The target was a chemotaxis protein from Pseudomonadaceae, with the sequence: MTAPRFLMPGEYLFGQHPDPVVTLLGSCVAVVLWHPRRRLLAVSHFVVPGGAFERDDTRSGEAVFARLQQDMVRHCTAPDDYRKGIYGGGTCLQPGRPGSLQIGLKNIAFAREQFDRLGWRVDDQQVGGMGYRRLTLDGRDGQWVCQSFTATNPLEHTA

The starting design was a 63-residue minibinder: MTLREYVLSIFKEKGIKHNKTVSFEFEGKEYLAVFLFDEFDGKKIVLVDVYSKDGFTSFAFFD

Co-folded model of the target and the binder:
């Protein structure tokens, strides 16, 4: 019986990973890749598009996309070989239309812009909206489930 | 002391001024706080996403 790996924000994996992977997504975005013939799973969890961390720090989306490209090359694969998904970028802040909580939206836009720039197909996406998500991935058969949870209360001012 | 109060104390004690992640332990359980600076209605805010292996919570405050 194999315990799941919990992928925390900023962590990154790319390879044959038969153990389950679980990650939770607030305003962060996960990019998931699956190569069915090679059984290669990529899971990432970036918190900002860039600028906040060292260049190769996968807490940034820039680093994530650089690493995904490098690892595809290292495994002698092409982007079209992978099924690809984008998940996350939600908000637990309420309500109406503040239009000013931008971190989740910026992460989503960044991931989509990188997909467009690289010519990558988006095979599935579950992004934005209220609440957070849990992504559960099975690296043996490339199945994954994205569950959404609604935030119940807004957060308040503090000193 | 609540988890929220503890995370706010980390923000203040560490003098967090830009996007940052902080690992910590609270009541025997491990967490990661993700501090993200943003704007709401023209005012600076800090969004905090707090992760553990079995849970997620989030809150925000004006900077």
């Amino acid at each position: 019986m194999t315990a799941p790996r919990f992928l925390m924000p900023g962590e990154y994996l790319f390879g044959q990973h038969p153990d389950p992977v679980v990650t939770l997504l607030g305003s962060c975005v996960a990019v998931v890749l699956w190569h069915p013939r090679r059984r290669l799973l990529a899971v990432s969890h970036f918190v900002v598009p860039g600028g906040a961390f060292e260049r190769d720090d996968t807490r940034s989306g820039e680093a994530v996309f650089a690493r995904l490209q490098q690892d595809m090359v290292r495994h002698c694969t092409a982007p079209d070989d992978y099924r690809k998904g984008i998940y996350g970028g939600g908000t637990c802040l309420q309500p109406g239309r503040p239009g000013s909580l931008q971190i989740g939206l910026k992460n989503i836009a960044f991931a989509r812009e990188q997909f467009d720039r690289l010519g990558w197909r988006v095979d599935d996406q579950q992004v934005g909206g209220m609440g957070y998500r849990r992504l559960t991935l099975d690296g043996r058969d490339g199945q994954w489930v994205c569950q959404s949870f609604t935030a119940t209360n807004p957060l308040e001012h503090t000193a | 002391m609540t988890l929220r109060e503890y995370v706010l104390s980390i923000f203040k004690e560490k003098g967090i001024k830009h996007n940052k992640t902080v690992s910590f332990e609270f009541e025997g359980k491990e967490y990661l706080a993700v501090f993200l600076f943003d704007e709401f209605d023209g005012k600076k805010i800090v969004l905090v996403d707090v992760y553990s292996k079995d849970g997620f919570t989030s809150f925000a405050f004006f900077d």

The site consisted mostly of target loops, met chiefly by the binder's strands. Binder Tyr51 lay against target Met8, Pro9, Leu24 and His45, and binder Phe56 against Gly26 and Tyr132. Binder Asp49 hydrogen-bonded to target Ser27, while the second strand reached Ile103 and the fourth reached Cys92, Leu93 and His157. None of these binders was made or assayed, and all structures and binding effects are predictions. Each design was compared with its parent, the best design up to that point.

The first design combined G55E and F62Y, and it outperformed the starting sequence in silico. Position 55 only grazed target Leu24, before and after. In the fourth strand, Tyr62 kept the contact with target His157, added Leu155, and formed main-chain hydrogen bonds with Glu156 and Thr158. Closer pairing with this target segment may explain the gain, although neither mutation was examined alone. Both were carried forward.

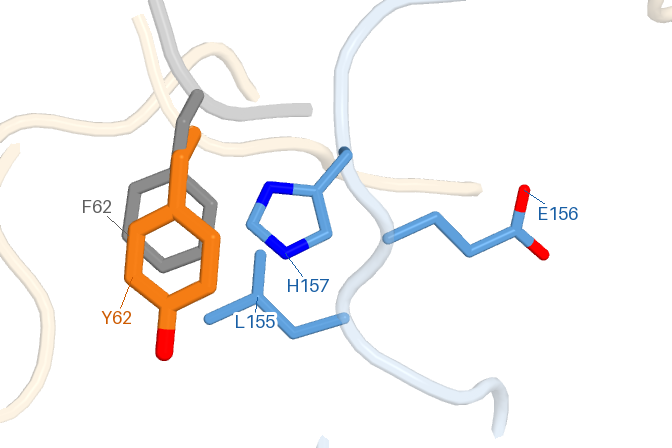
F62Y beside target Leu155, Glu156 and His157, with the old side chain gray, the new one orange and the target's residues blue. Throughout, dashed lines are the polar contacts of just the one model drawn; the text goes by what most predictions agree on, which may be fewer bonds.

With T21I, in the first strand, predicted binding was weaker. Thr21 had hydrogen-bonded to target Arg59; isoleucine rested against Arg59 and Phe53 but had no hydroxyl to offer. The added nonpolar contact apparently did not repay the lost bond.

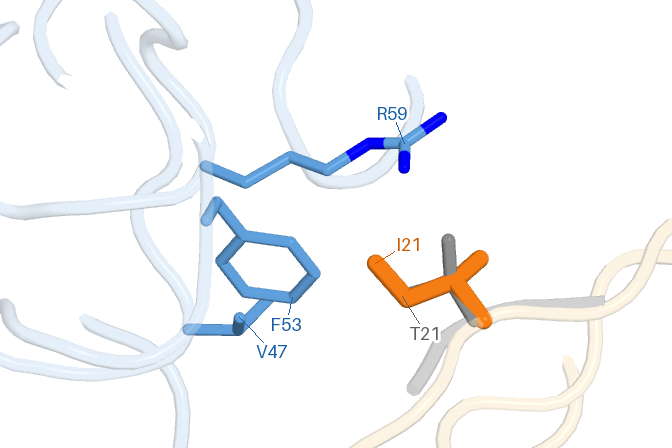
T21I with target Val47, Phe53 and Arg59.

D38I, S58V and Y62I together made the modelled interaction much weaker. Ile38 still touched target Ile103 but lacked the aspartate's hydrogen bond to that backbone and its salt bridge with Lys106. Ile62 lost target Leu155 and the bond to Glu156, whereas Val58 preserved the serine's contacts. Positions 38 and 62 were therefore the likelier causes.

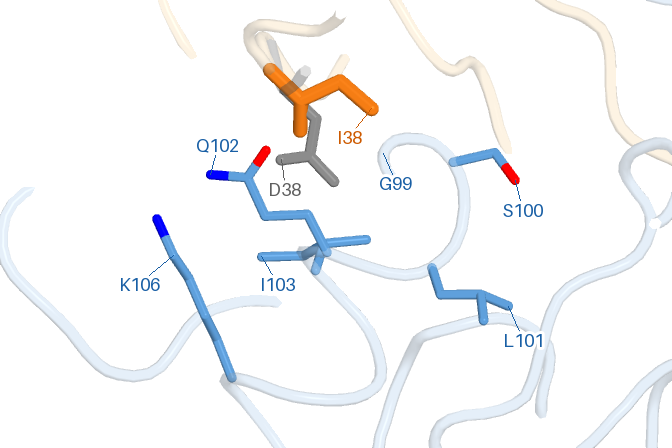
D38I against target Gly99 through Ile103, and Lys106.

A design carrying L8M and D41Y underperformed in silico. The binder's loop residue Asp41 had lain against target Gly96 and Arg97 and bonded to the backbone of Arg97, whereas tyrosine found no stable partner. In the helix, Met8 lost only a marginal contact with target Ala159, so the loop mutation probably mattered more.

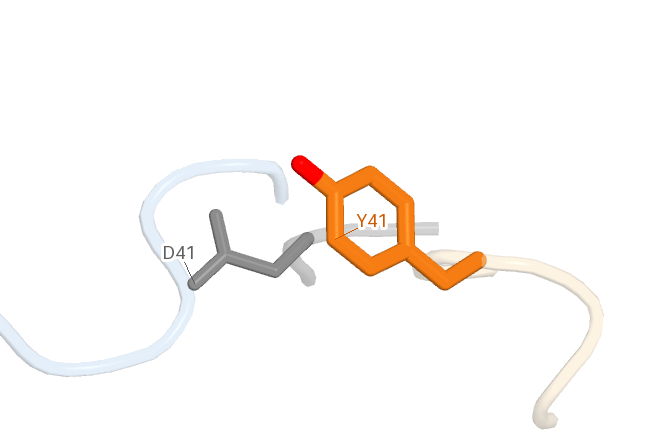
D41Y, with the old binder laid onto the new pose and no target residue near enough to draw.

Predicted binding was far weaker for R4A, L36A and K53R in combination. Ala4 touched target His157 in place of the arginine's salt bridge with Glu156. Ala36 still met target Ile103, with less nonpolar surface than leucine, and Arg53 stayed on Phe6. The binder also lost its main-chain bonds to Glu156, but no single mutation could be blamed.

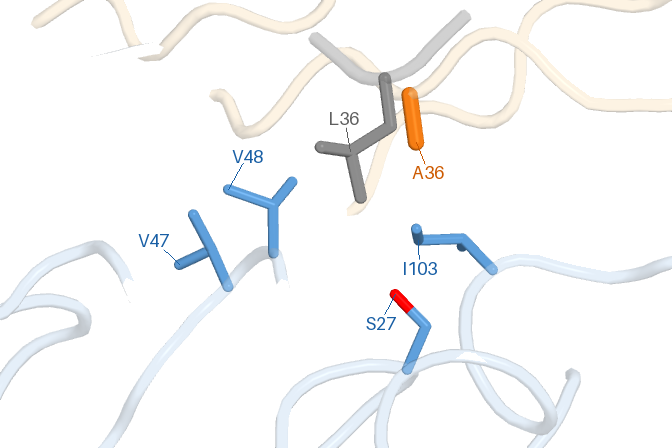
L36A among target Ser27, Val47, Val48 and Ile103.

A60G left the modelled interaction essentially unchanged, and the parent was retained. Glycine gave up the methyl contact with target Leu93 but kept the main-chain bond to Glu156, suggesting that the backbone mattered more here. Binder Phe40 also slipped from target Leu93, Gly96 and Leu155, so that shift alone was not necessarily costly.

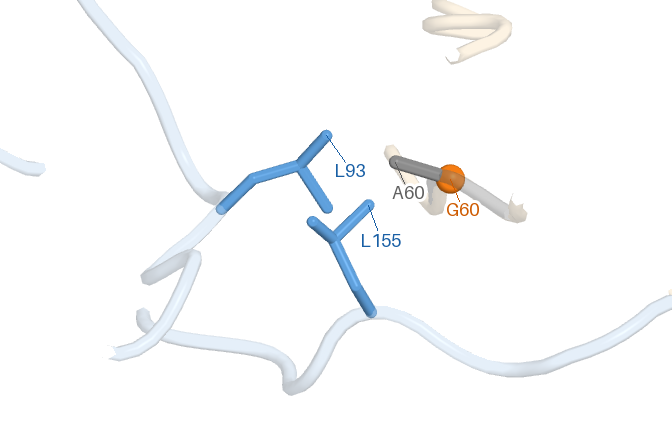
A60G near target Leu93 and Leu155.

The design with F40L, D41Q and F56Y greatly underperformed its parent in silico. In the parent, Phe40 had covered target Leu93 through Gly96 and Leu155, Asp41 had held Arg97, and Phe56 had rested on Gly26 and Tyr132. The variant could not be placed reliably, so its contacts offered no explanation.

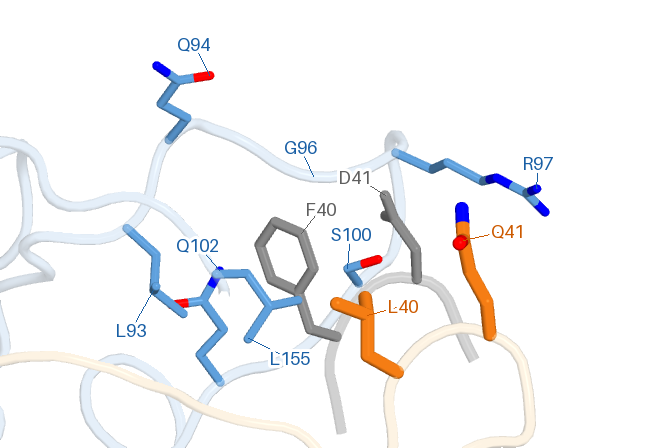
F40L and D41Q laid onto the parent's pose, with target Leu93, Gln94, Gly96, Arg97, Ser100, Gln102 and Leu155.

When F40K, F59L and F61N were combined, predicted binding was much weaker. The binder shifted, and although Leu59 reached target Arg134, Lys40 made no lasting contact and Asn61 lost the ring's packing on Glu156 and Thr158. Replacing broad aromatic faces with polar groups plausibly loosened both regions.

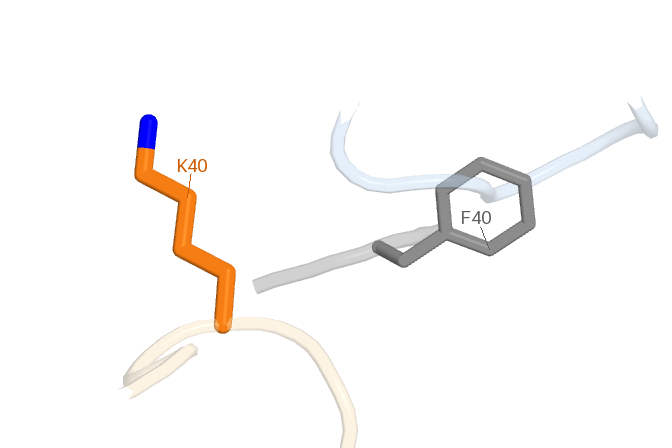
F40K, with the old binder laid onto the new pose and no target residue within drawing distance.

F56D, a single mutation in the fourth strand, weakened the modelled interaction greatly. No dependable pose emerged. Phenylalanine had lain across target Gly26 and Tyr132, and a short, charged side chain would probably cover that surface poorly and be costly to strip of water.

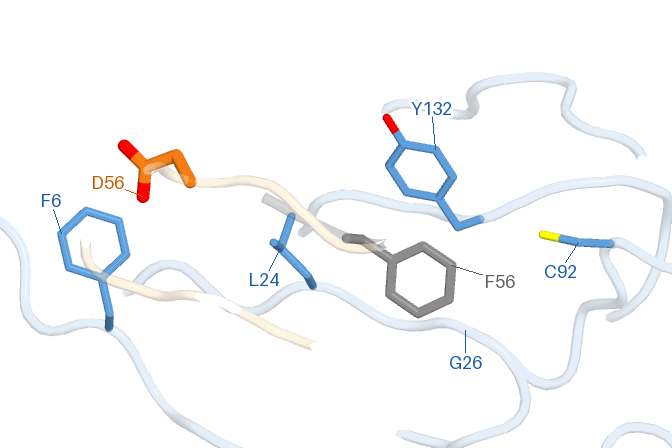
F56D laid onto the parent's pose, with target Phe6, Leu24, Gly26, Cys92 and Tyr132.

Pairing N19T with L47W gave far weaker predicted binding. Both original residues had been at the edge of contact; Thr19 now packed against target Ala52 and Phe53, and Trp47 against Cys92 and Leu93. However, binder Asp38 lost its bonds to target Ile103 and Lys106. The bulky indole in the third strand may have displaced neighbouring contacts.

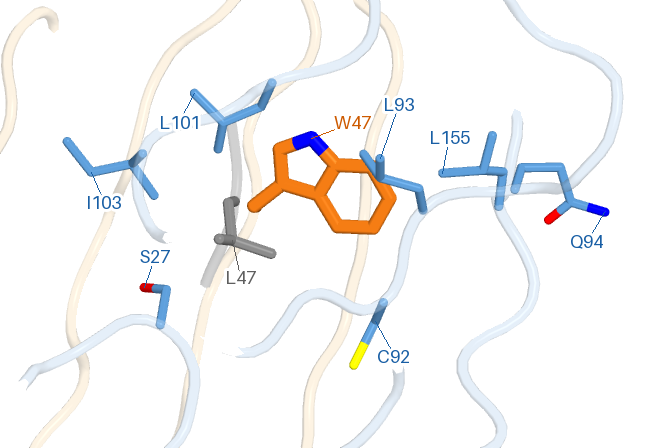
L47W among target Ser27, Cys92, Leu93, Gln94, Leu101, Ile103 and Leu155.

A60S with F61Q underperformed in silico by a wide margin. The pose moved, and both positions disengaged, losing their contacts with target Leu93, Glu156 and Thr158. As in the design containing F61N, removal of the ring was a plausible cause, though the serine may have contributed.

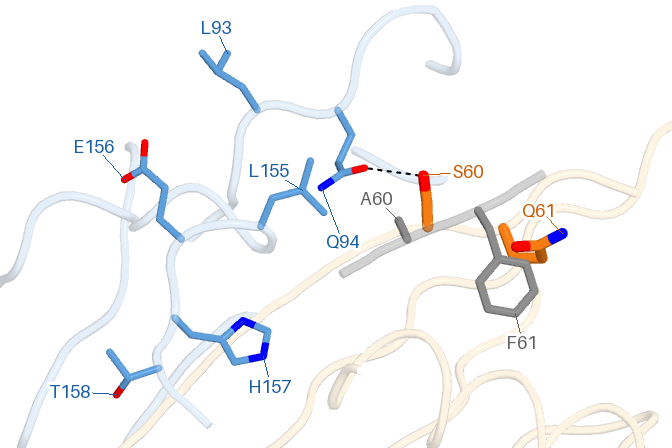
A60S and F61Q with target Leu93, Gln94 and Leu155 through Thr158.

The modelled interaction became much weaker with D38W and F61Y. Tyr61 kept the phenylalanine's contacts. Trp38 packed against target Gly99, Gln102 and Ile103 and bonded to the Gly99 backbone, but forfeited the aspartate's bonds to Ile103 and Lys106. Together with D38I, this suggested that the position suited a small polar group better than hydrophobic bulk.

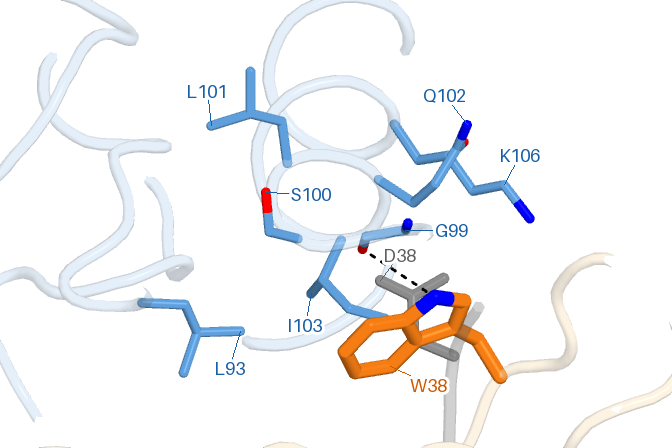
D38W beside target Leu93, Gly99 through Ile103, and Lys106.

For T21E, F40Q and F56Y together, predicted binding was far weaker. Glu21 formed a salt bridge with target Arg59, and Tyr56 added Leu24 to the existing contacts. Gln40, however, left the surface around target Leu93 and Leu155 for Gly99 and Ser100. Loss of the ring at position 40 may have outweighed the additions, although F56Y was not examined separately.

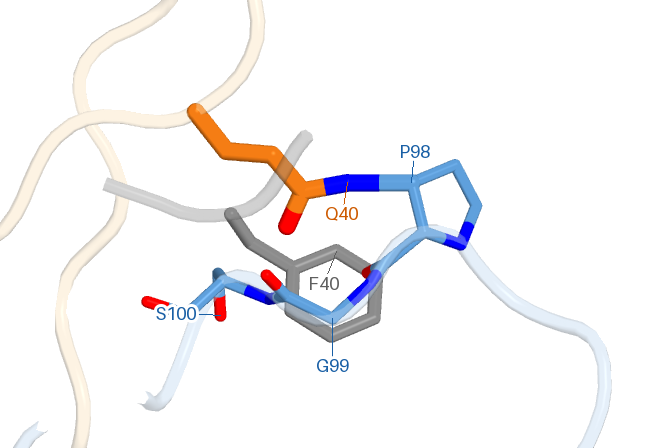
F40Q, with the old binder laid onto the new pose, near target Pro98, Gly99 and Ser100.

A design bearing R4N, K53R and F56L heavily underperformed in silico. Asn4 lost the salt bridge to target Glu156, and Arg53 remained on Phe6. Leu56 touched target Leu24, Leu25 and Tyr132 but no longer Gly26. A branched side chain may fit over glycine less well than a flat ring, though the effects could not be separated.

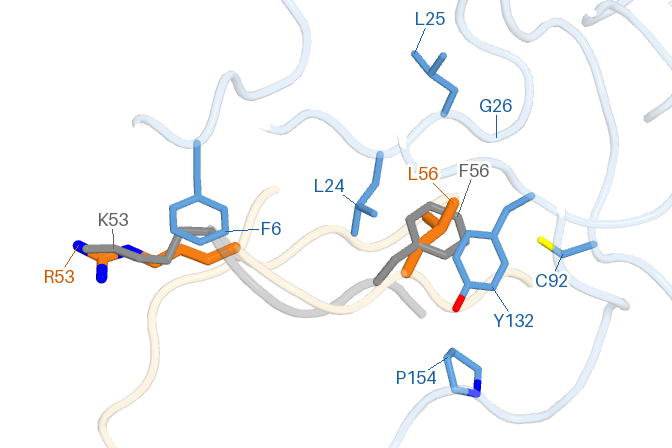
F56L and K53R with target Phe6, Leu24, Leu25, Gly26, Cys92, Tyr132 and Pro154.

D41P and Y62Q made the modelled interaction weaker. Proline, lacking both a carboxylate and a backbone amide hydrogen, lost the bonds to target Arg97 and Ser100. Gln62 retained its main-chain bonds but no longer packed on target Leu155 or His157. Either loss could have accounted for the result.

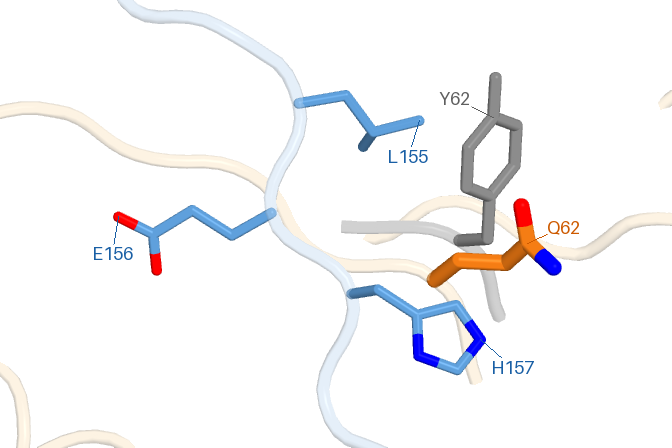
Y62Q beside target Leu155, Glu156 and His157.

With L8I, in the helix, predicted binding was stronger, and this design became the parent. The residue merely exchanged a glancing contact with target Ala159 for one with Thr158, which hardly explained the gain. Elsewhere, binder Asp54 acquired packing on target Phe6 and a salt bridge with Arg134, while Asp38 lost its bridge with Lys106. The benefit may thus have been indirect.

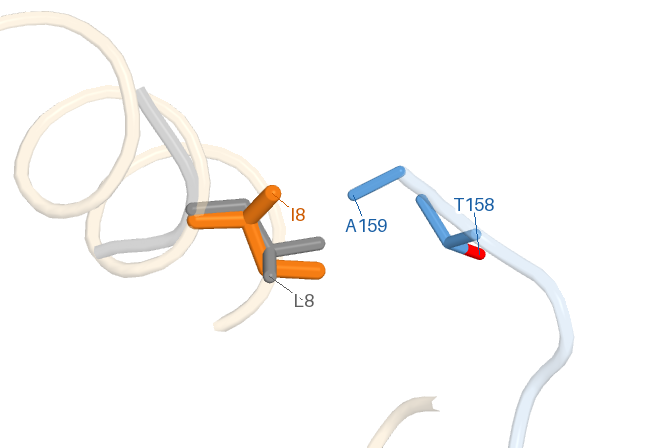
L8I near target Thr158 and Ala159.

D49S, in the third strand, gave much weaker predicted binding. Aspartate had hydrogen-bonded to both the side chain and backbone of target Ser27, whereas serine made no persistent contact. With little else lost, the shorter, uncharged side chain was probably unable to replace the carboxylate.

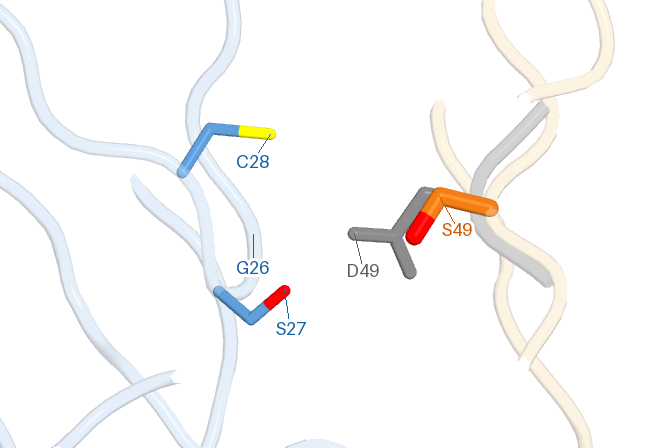
D49S facing target Gly26, Ser27 and Cys28.

The combination of R4N, E39R and F40Y outperformed the parent in silico and was retained. Tyr40 kept the ring's packing on target Gln94, Pro95, Gly96 and Leu155, added Leu93 and Leu101, and hydrogen-bonded to the Gln94 backbone. Position 39, previously scarcely engaged, formed a main-chain bond with target Leu101. Asn4 gave up the salt bridge to target Glu156, which was evidently dispensable here. A better grip on the target loop probably explained the gain, but the mutations were not assessed individually.

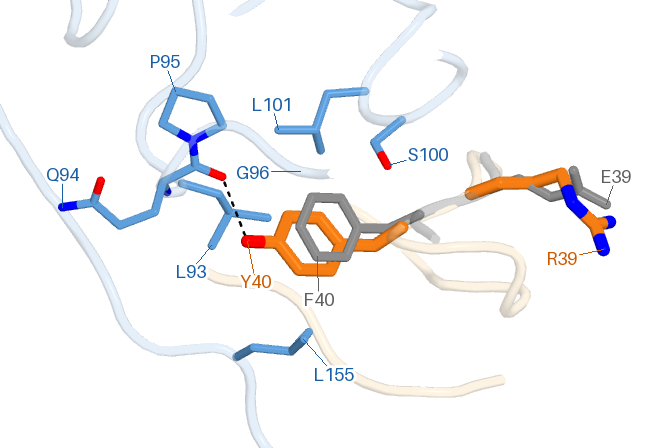
F40Y and E39R with target Leu93 through Gly96, Ser100, Leu101 and Leu155.

This design was the best overall. It carried R4N, L8I, E39R, F40Y, G55E and F62Y, had a confidently modelled interface, and far outperformed the starting design in silico. Its sequence was: MTLNEYVISIFKEKGIKHNKTVSFEFEGKEYLAVFLFDRYDGKKIVLVDVYSKDEFTSFAFYD

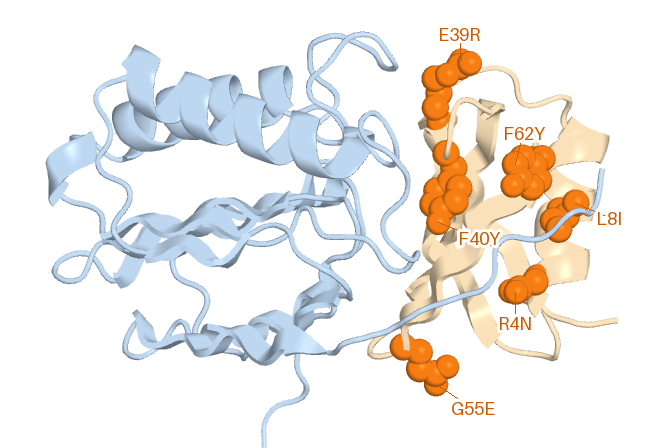
The final complex, with the target pale blue, the binder pale orange and the side chains that differ from the start as orange spheres.

Overall, the predictions favored aromatic faces on the target's exposed surfaces, combined with well-placed polar groups. Single mutations gave the clearest support for binder Asp49 at target Ser27, Phe56 over Gly26 and Tyr132, and Thr21 at Arg59. Combined mutations pointed to tyrosine at binder position 40 against the target loop from Leu93 to Leu101, flanked by aspartates at 38 and 41 that bonded to its backbone. They also favored Phe61 and Tyr62 along target Leu155 to His157, supported by main-chain pairing. Binder Tyr51 remained against target Met8, Pro9, Leu24 and His45, but was never varied.

The predictions disfavored replacing the rings at binder positions 40, 56, 61 and 62 with aliphatic or nonaromatic polar side chains, shortening Asp49, or adding bulk at 38, 41 or 47, although most of these changes were seen only in combination. New contacts seldom appeared to compensate for disturbing the hydrogen bonds and ring packing already in place.